The target is a DUF3037 domain-containing protein from Gammaproteobacteria, and the sequence used may be a single domain of it. The binding site comprises two helical stretches and neighbouring loops, mixing hydrophobic and charged side chains.

Target sequence: MNRKVCKYSIIRFQPYADNGEFANIGIVLYVPTSQRLVYKILRPNQHERITDFFKPMNKDFFSNTIQMVQAELERIKNLLEQSAPIQVDLYNELIRPREDIIRYSENRVIVSTDTQKTVDFAKLCQLCDMEI

The binder is a nanobody (VHH), starting from: QVQLQESGGGLVQAGGSLRLSCAASGSISGMVFLGWYRQAPGKLRELVAAIWSLGRIIYADSVKGRFTISRDNAKNTVYLQMNSLKAEDTAVYYCNAYRVPDGKQYDYWGQGTQVTVSS

Predicted complex (target, then binder):
């Protein structure tokens, strides 16, 4: 049974920098040994929790932001799945701290087996839904 | 259909600078990924620098601190400023743009521009 290191970060929506308020909107998990990235994020139409918390907030602004994050994550996932070596640590660059409306929590590490990765991802998605 | 055209390549001495431009035939403001790749003879094409849809910028380790990627949405143009050029930077440089309208992936490539760094 080979134990594999998995990394994960919570996707945070922080539209206003001056008050420090944010909402957890998703999770990204990365498995370095297999170069697999998986994620779960709120759908663009799941905006009520966010727009109620950040008043006033345009629902189209939130929806468009989610779509852009999804497209970014899909591109990184596809680049990691290519067979050619990648000269850039794409996961680390994704989660690197920035002053932006989309931020990532500090990286966390879990150790799992291949069978356990599906269960661990499901647990992480459940925890994301429960944090607000 | 978006067309990409690179320019600004050429011959330069080691330590010199070049600025590459990539002009797009359409809007780049909705692109998820705008990037530069390079390919030297006998090597695989490699990512050099990229701008993501949310303004994230990444660089290959070999060019960090020497190259700067930028964009001008009003001119639909992406730039690569290359400073402190080395012989190993000699390659054909390709512009790449990527978007996902309505869930369909479109991956656009330029024809490339040659950069040759003499020692």
């Amino acid at each position: 049974m080979n134990r594999k290191v998995c990394k994960y970060s919570i996707i945070r929506f922080q539209p206003y920098a001056d008050n420090g308020e944010f909402a957890n909107i998703g999770i990204v998990l990365y498995v370095p040994t297999s170069q697999r990235l998986v994620y779960k994020i709120l759908r663009p139409n799941q905006h009520e929790r966010i727009t109620d918390f950040f008043k006033p907030m345009n629902k189209d602004f939130f929806s468009n932001t989610i779509q852009m994050v999804q497209a970014e994550l899909e591109r990184i996932k596809n680049l990691l799945e290519q067979s050619a070596p990648i000269q850039v640590d794409l996961y680390n660059e994704l989660i690197r701290p920035r002053e932006d409306i989309i931020r990532y929590s500090e990286n966390r590490v879990i150790v799992s087996t291949d069978t356990q990765k599906t269960v661990d991802f499901a647990k992480l998605c459940q925890l994301c839904d429960m944090e607000i | 259909q978006v067309q990409l055209q690179e320019s600004g390549g050429g011959l330069v001495q080691a330590g010199g600078s070049l600025r590459l431009s990539c002009a797009a035939s359409g809007s780049i403001s909705g692109m998820v990924f705008l990037g530069w790749y390079r390919q030297a003879p006998g090597k695989l094409r490699e990512l050099v620098a990229a701008i993501w849809s949310l303004g994230r910028i990444i660089y290959a380790d070999s060019v960090k601190g020497r190259f700067t990627i930028s964009r001008d949405n009003a001119k639909n143009t992406v730039y690569l400023q290359m400073n402190s050029l080395k012989a190993e930077d000699t390659a054909v440089y390709y512009c790449n743009a990527y978007r996902v309208p309505d869930g369909k992936q479109y991956d656009y490539w330029g024809q490339g521009t040659q950069v040759t760094v003499s020692s």

Numbering runs sequentially along each chain, without an antibody scheme. All structures and binding effects here are computed predictions, and none is an experimental result. Each mutant is built on and compared with the parent sequence, meaning the best design so far. Substitutions are always in the binder.

## Mutant 1: positions 54, 57 and 58

Leu54Ile/Ile57Pro/Ile58Thr is expected to hurt binding badly. In the parent's CDR2, Leu54 rests against target Met68 and Ile102, Ile58 meets target Val88 and Glu93, and Ile57 only grazes the surface. The mutant cannot be placed reliably. Proline may distort the backbone and threonine offers less hydrophobic surface, but the effects cannot be separated.

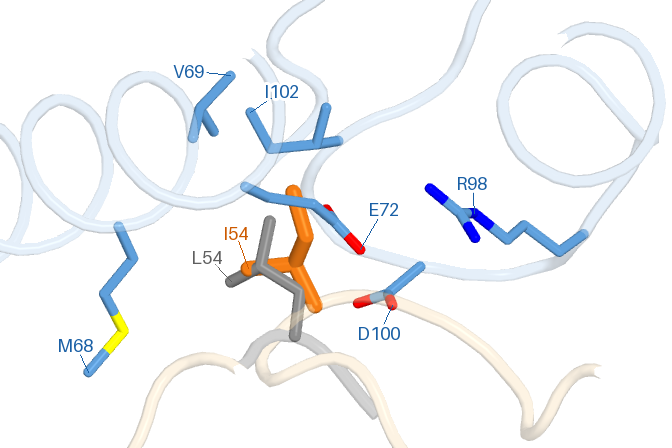
Leu54Ile near target Met68, Val69 and Ile102, with the old side chain in gray, the new in orange and target residues in blue. Each close-up shows one of several predicted models, with close polar atoms joined by dashes; the text counts only contacts that most of the models share.

## Mutant 2: position 96

A large loss is expected from Asn96Ile. Asn96, at the base of CDR3, hydrogen-bonds to target Arg75. An isoleucine side chain cannot accept that bond, which may be why no dependable complex emerges.

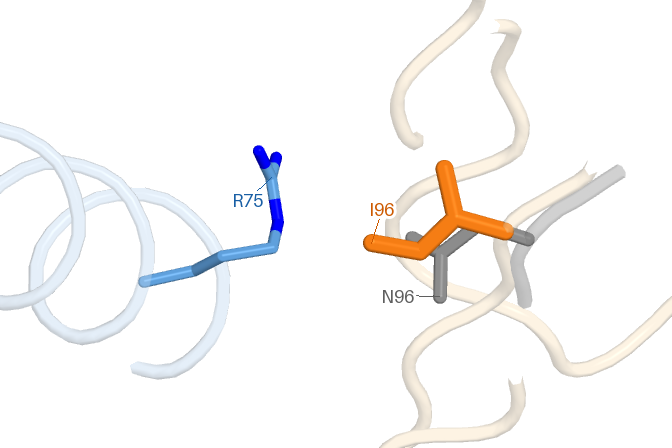
Asn96Ile beside target Arg75.

## Mutant 3: position 96

Asn96Gly is expected to hurt. It also removes the hydrogen bond to target Arg75 and leaves the binding mode uncertain. That both replacements do worse suggests the polar amide matters, while isoleucine's larger penalty may come from putting hydrophobic bulk beside a charge.

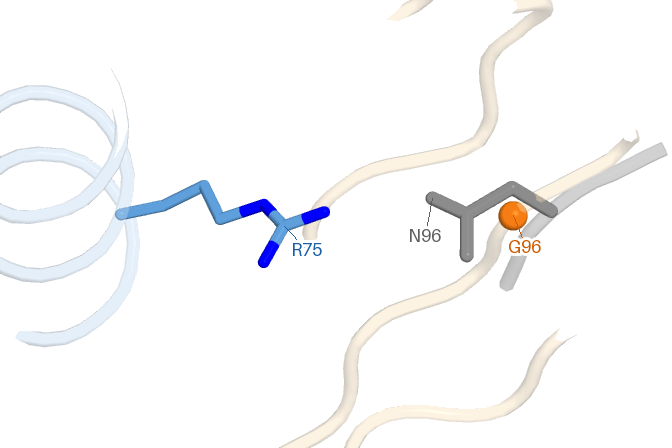
Asn96Gly beside target Arg75.

## Mutant 4: positions 32, 52 and 53

Val32Arg/Trp52Lys/Ser53Ile is expected to hurt severely. In the parent, CDR1 Val32 touches target Ala71, while in CDR2 Trp52 covers target Glu72 and Ile76 and Ser53 meets target Met68. No convincing arrangement is found for the mutant. Two long, charged side chains may be poor replacements for hydrophobic packing, even with Glu72 nearby.

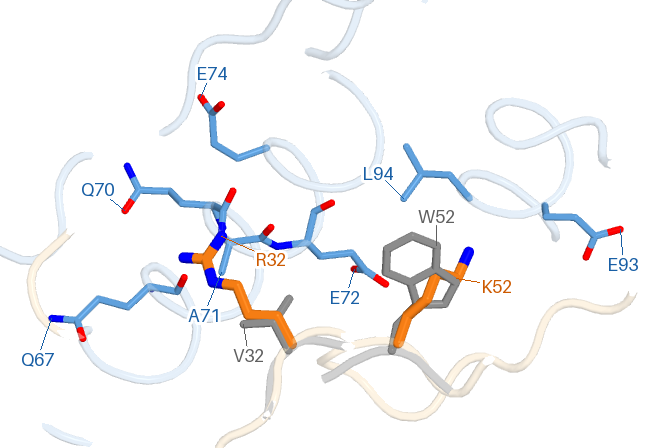
Trp52Lys and Val32Arg, laid onto the earlier design's pose, near target Ala71, Glu72 and Glu74.

## Mutant 5: positions 33 and 98

Phe33Tyr/Tyr98Ser is also expected to hurt greatly. The binder's Phe33 in CDR1 and Tyr98 in CDR3 both lie against target Arg75, and Phe33 also reaches target Leu79. Aromatic rings suit arginine's flat, charged end, so losing one at position 98 could explain why the mutant has no clear placement. The hydroxyl added at position 33 may also contribute.

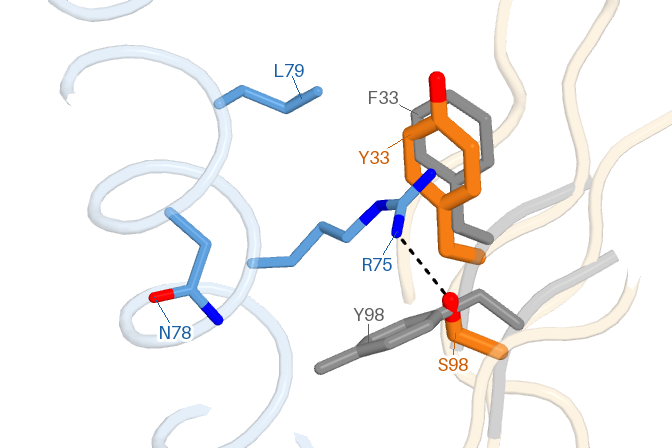
Phe33Tyr and Tyr98Ser near target Arg75, Asn78 and Leu79.

## Mutant 6: positions 53, 54 and 107

The expectation for Ser53Asn/Leu54Phe/Asp107Asn is that it hurts. Two substitutions enlarge the CDR2 residues touching target Met68, and the third neutralises CDR3 Asp107, which forms a salt bridge with target Arg75. Crowding or the lost charge could be responsible, but the modelled complex is too uncertain to tell.

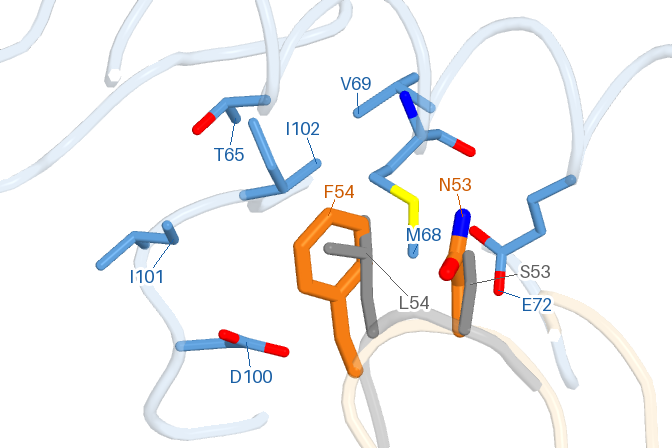
Leu54Phe and Ser53Asn near target Met68, Val69 and Ile102.

## Mutant 7: positions 52, 53 and 56

Trp52Phe/Ser53Arg/Arg56Leu is expected to help, and becomes the parent sequence. The binder's Phe52 keeps tryptophan's contacts with target Glu72 and Ile76 and adds Arg75, while Arg53 stays against target Met68. The old Arg56 forms a salt bridge with target Glu72 and hydrogen bonds to the backbone of target Leu94 and Ile102, but sits close to the like-charged target Arg98. Leu56 instead nestles against target Glu93 and Leu94.

Elsewhere, binder Val32 gains target Met68 and Glu72, and binder Ile58 gains target Leu90. Broader packing and less repulsion may outweigh the lost polar bonds, though no one substitution can take the credit.

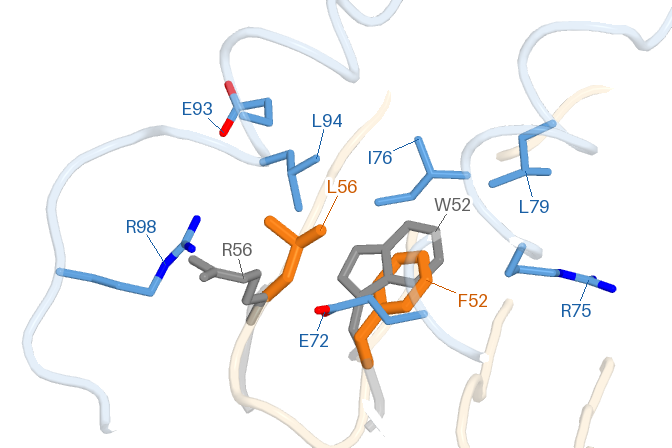
Arg56Leu and Trp52Phe among target Glu72, Arg75, Ile76, Glu93, Leu94 and Arg98.

## Mutant 8: position 32

On its own, Val32Arg is expected to hurt sharply. Binder Val32 now fits against target Met68, Ala71 and Glu72, and with arginine there is no trustworthy binding mode. This close approach to the helix probably leaves too little room for a long side chain, which may also bear on mutant 4.

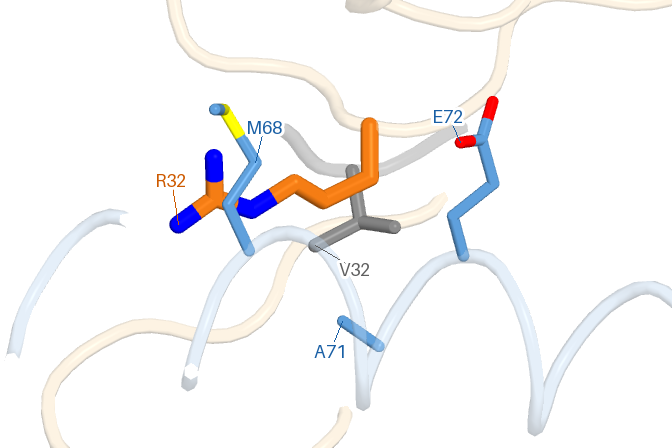
Val32Arg facing target Met68, Ala71 and Glu72.

## Mutant 9: positions 33, 52 and 98

Phe33Leu/Phe52Ile/Tyr98Arg is expected to hurt a great deal. All three parent rings contact target Arg75, and the mutant, lacking them, cannot be positioned with confidence. Losing this aromatic surround while bringing in another positive charge is a plausible cause.

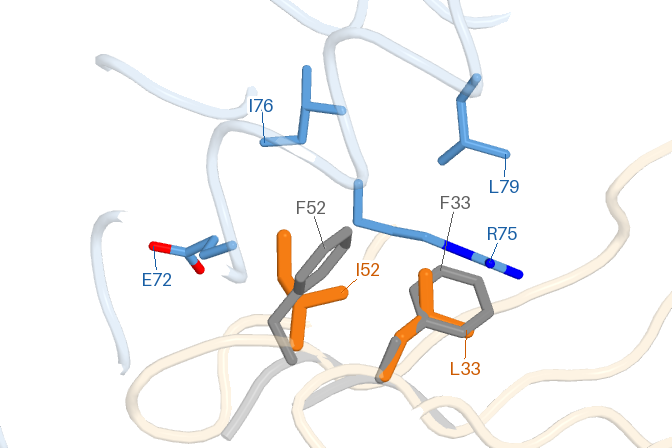
Phe52Ile and Phe33Leu, laid onto the earlier design's pose, near target Glu72, Arg75, Ile76 and Leu79.

## Mutant 10: positions 33, 53 and 55

Binding is expected to be hurt by Phe33Tyr/Arg53Lys/Gly55Ile. Binder Tyr33 keeps target Arg75 and adds Leu79, and Lys53 keeps target Met68. Where CDR2 Gly55 only brushes target Arg98, Ile55 presses against target Glu72 and Leu94. The backbones of binder residues 53 and 55 also hydrogen-bond to Glu72. These added contacts do not explain the loss, though replacing glycine might strain the loop.

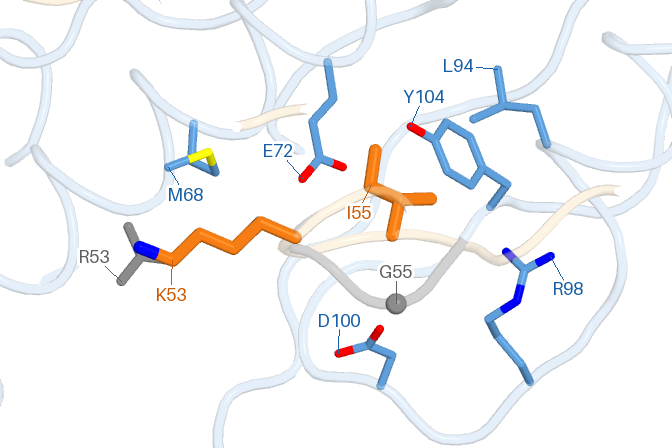
Gly55Ile and Arg53Lys near target Met68, Glu72, Leu94 and Arg98.

## Mutant 11: positions 32 and 105

Val32Thr/Gln105Ser is expected to help, and both substitutions pass into the parent sequence. Binder Thr32, similar in shape to valine, keeps target Ala71 and Glu72 but loses Met68. CDR3 Gln105 only skims target Asn78, and Ser105 has no lasting contact. The salt bridge from binder Asp107 to target Arg75 also disappears, so it seems dispensable. The contacts do not account for the gain, which could come from either substitution.

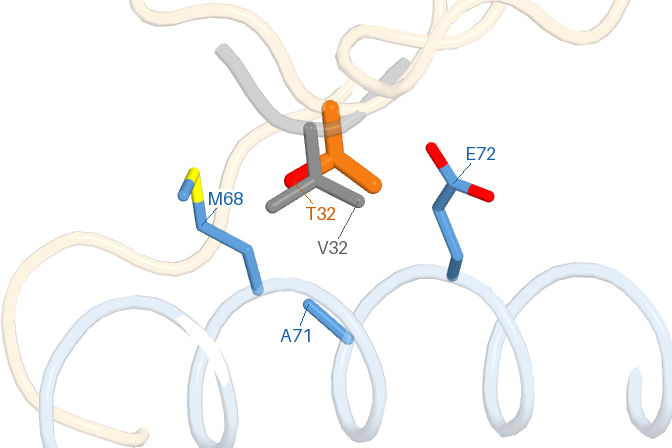
Val32Thr facing target Met68, Ala71 and Glu72.

## Mutant 12: positions 54 and 57

Leu54Gly/Ile57Val is expected to hurt heavily. Binder Leu54 sits against target Met68, Val69 and Glu72, with its backbone hydrogen-bonded to Glu72, whereas Gly54 makes only glancing contacts. Position 57 scarcely reaches target Glu93 with either residue. Uncovering the hydrophobic patch under position 54 is therefore the likelier cause.

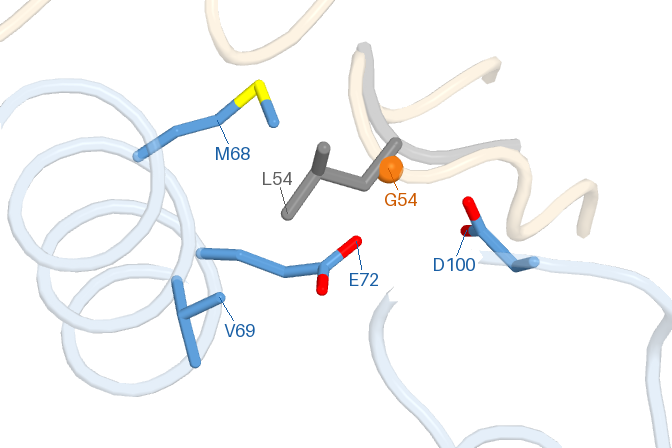
Leu54Gly near target Met68, Val69, Glu72 and Asp100.

## Mutant 13: position 52

Phe52Gly is expected to make little difference, and the parent stays. Glycine gives up the ring's contacts with target Glu72, Arg75 and Ile76, and the neighbours rearrange. Binder Phe33 and Leu56 take up packing on Glu72, and the backbone of binder Leu54 hydrogen-bonds to target Arg98. Meanwhile Leu54 loses its packing on Glu72, Leu56 leaves target Glu93, and framework Tyr37 loses a hydrogen bond to Arg75. The shifts may roughly compensate, suggesting that this ring is not essential.

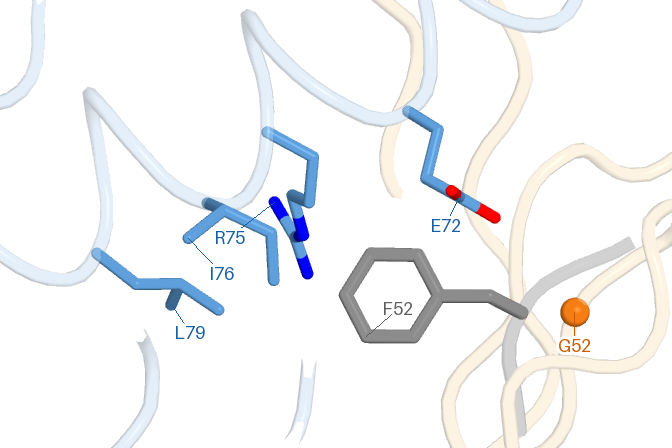
Phe52Gly near target Glu72, Arg75, Ile76 and Leu79.

## Mutant 14: position 98

The single substitution Tyr98Trp is expected to help and is carried forward. Binder Trp98 retains tyrosine's contact with target Arg75 and extends to target Glu74. The larger ring system probably covers more of the helix while still offering arginine an aromatic face.

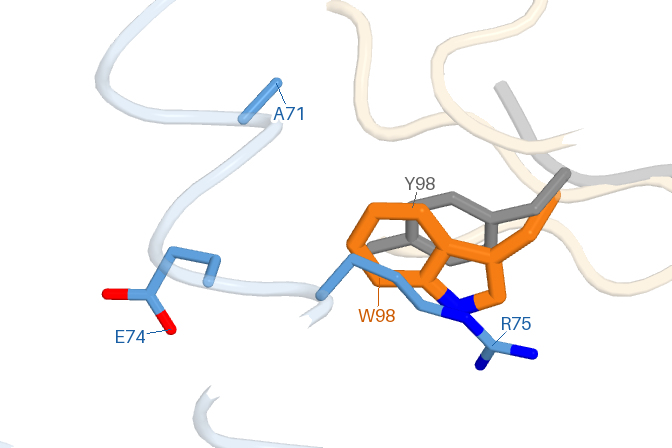
Tyr98Trp beside target Ala71, Glu74 and Arg75.

## Mutant 15: positions 32, 52 and 56

Thr32Val/Phe52Trp/Leu56Arg, which restores three starting residues, is expected to hurt substantially. In the parent, Thr32 touches target Ala71, Phe52 spans target Glu72, Arg75 and Ile76, and Leu56 rests on target Glu93 and Leu94. The mutant has no well-defined complex. Arg56 may renew the repulsion with target Arg98, now in a loop that also carries Arg53, but its effect is not isolated.

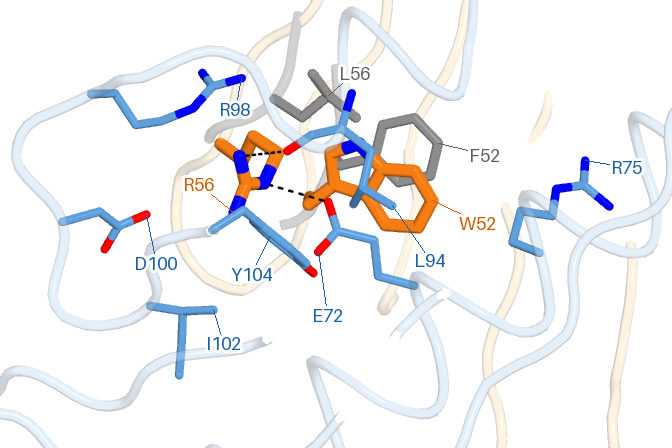
Leu56Arg and Phe52Trp near target Glu72, Arg75, Leu94 and Arg98.

## The final design

The best design is mutant 14, carrying Val32Thr/Trp52Phe/Ser53Arg/Arg56Leu/Tyr98Trp/Gln105Ser. It is predicted to bind far better than the starting nanobody, with moderate confidence in the modelled interface.

Final sequence: QVQLQESGGGLVQAGGSLRLSCAASGSISGMTFLGWYRQAPGKLRELVAAIFRLGLIIYADSVKGRFTISRDNAKNTVYLQMNSLKAEDTAVYYCNAWRVPDGKSYDYWGQGTQVTVSS

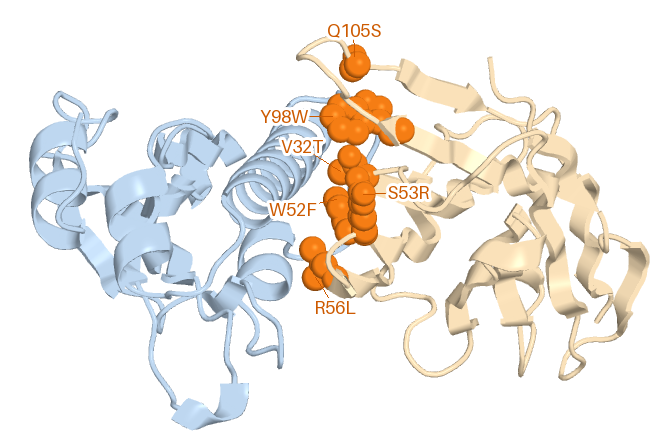
The final complex, with the target in pale blue, the binder in pale orange and side chains that differ from the start as orange spheres.

## What this target wants from a binder

The predictions favor a binder organised around target Arg75, with aromatic rings at binder positions 33 and 98 and hydrogen bonds from Asn96 and Tyr37. Tryptophan at 98 and asparagine at 96 have direct support from single substitutions. Binder position 32 suits a compact residue such as threonine against target Ala71, and position 52 accepts phenylalanine or glycine.

The favored designs also have binder Leu54 over target Met68 and Val69, and Leu56 against target Glu93 and Leu94, although both rest on combined substitutions. At the edge, framework Lys64 forms a salt bridge with target Glu93 and framework Asp61 makes a backbone hydrogen bond with target Gln87, neither tested by substitution.

The predictions argue against arginine at binder position 32 and isoleucine or glycine at 96. More tentatively, they disfavor removing the side chain at 54, stripping the aromatic surround from target Arg75, and placing positive charge next to target Arg98.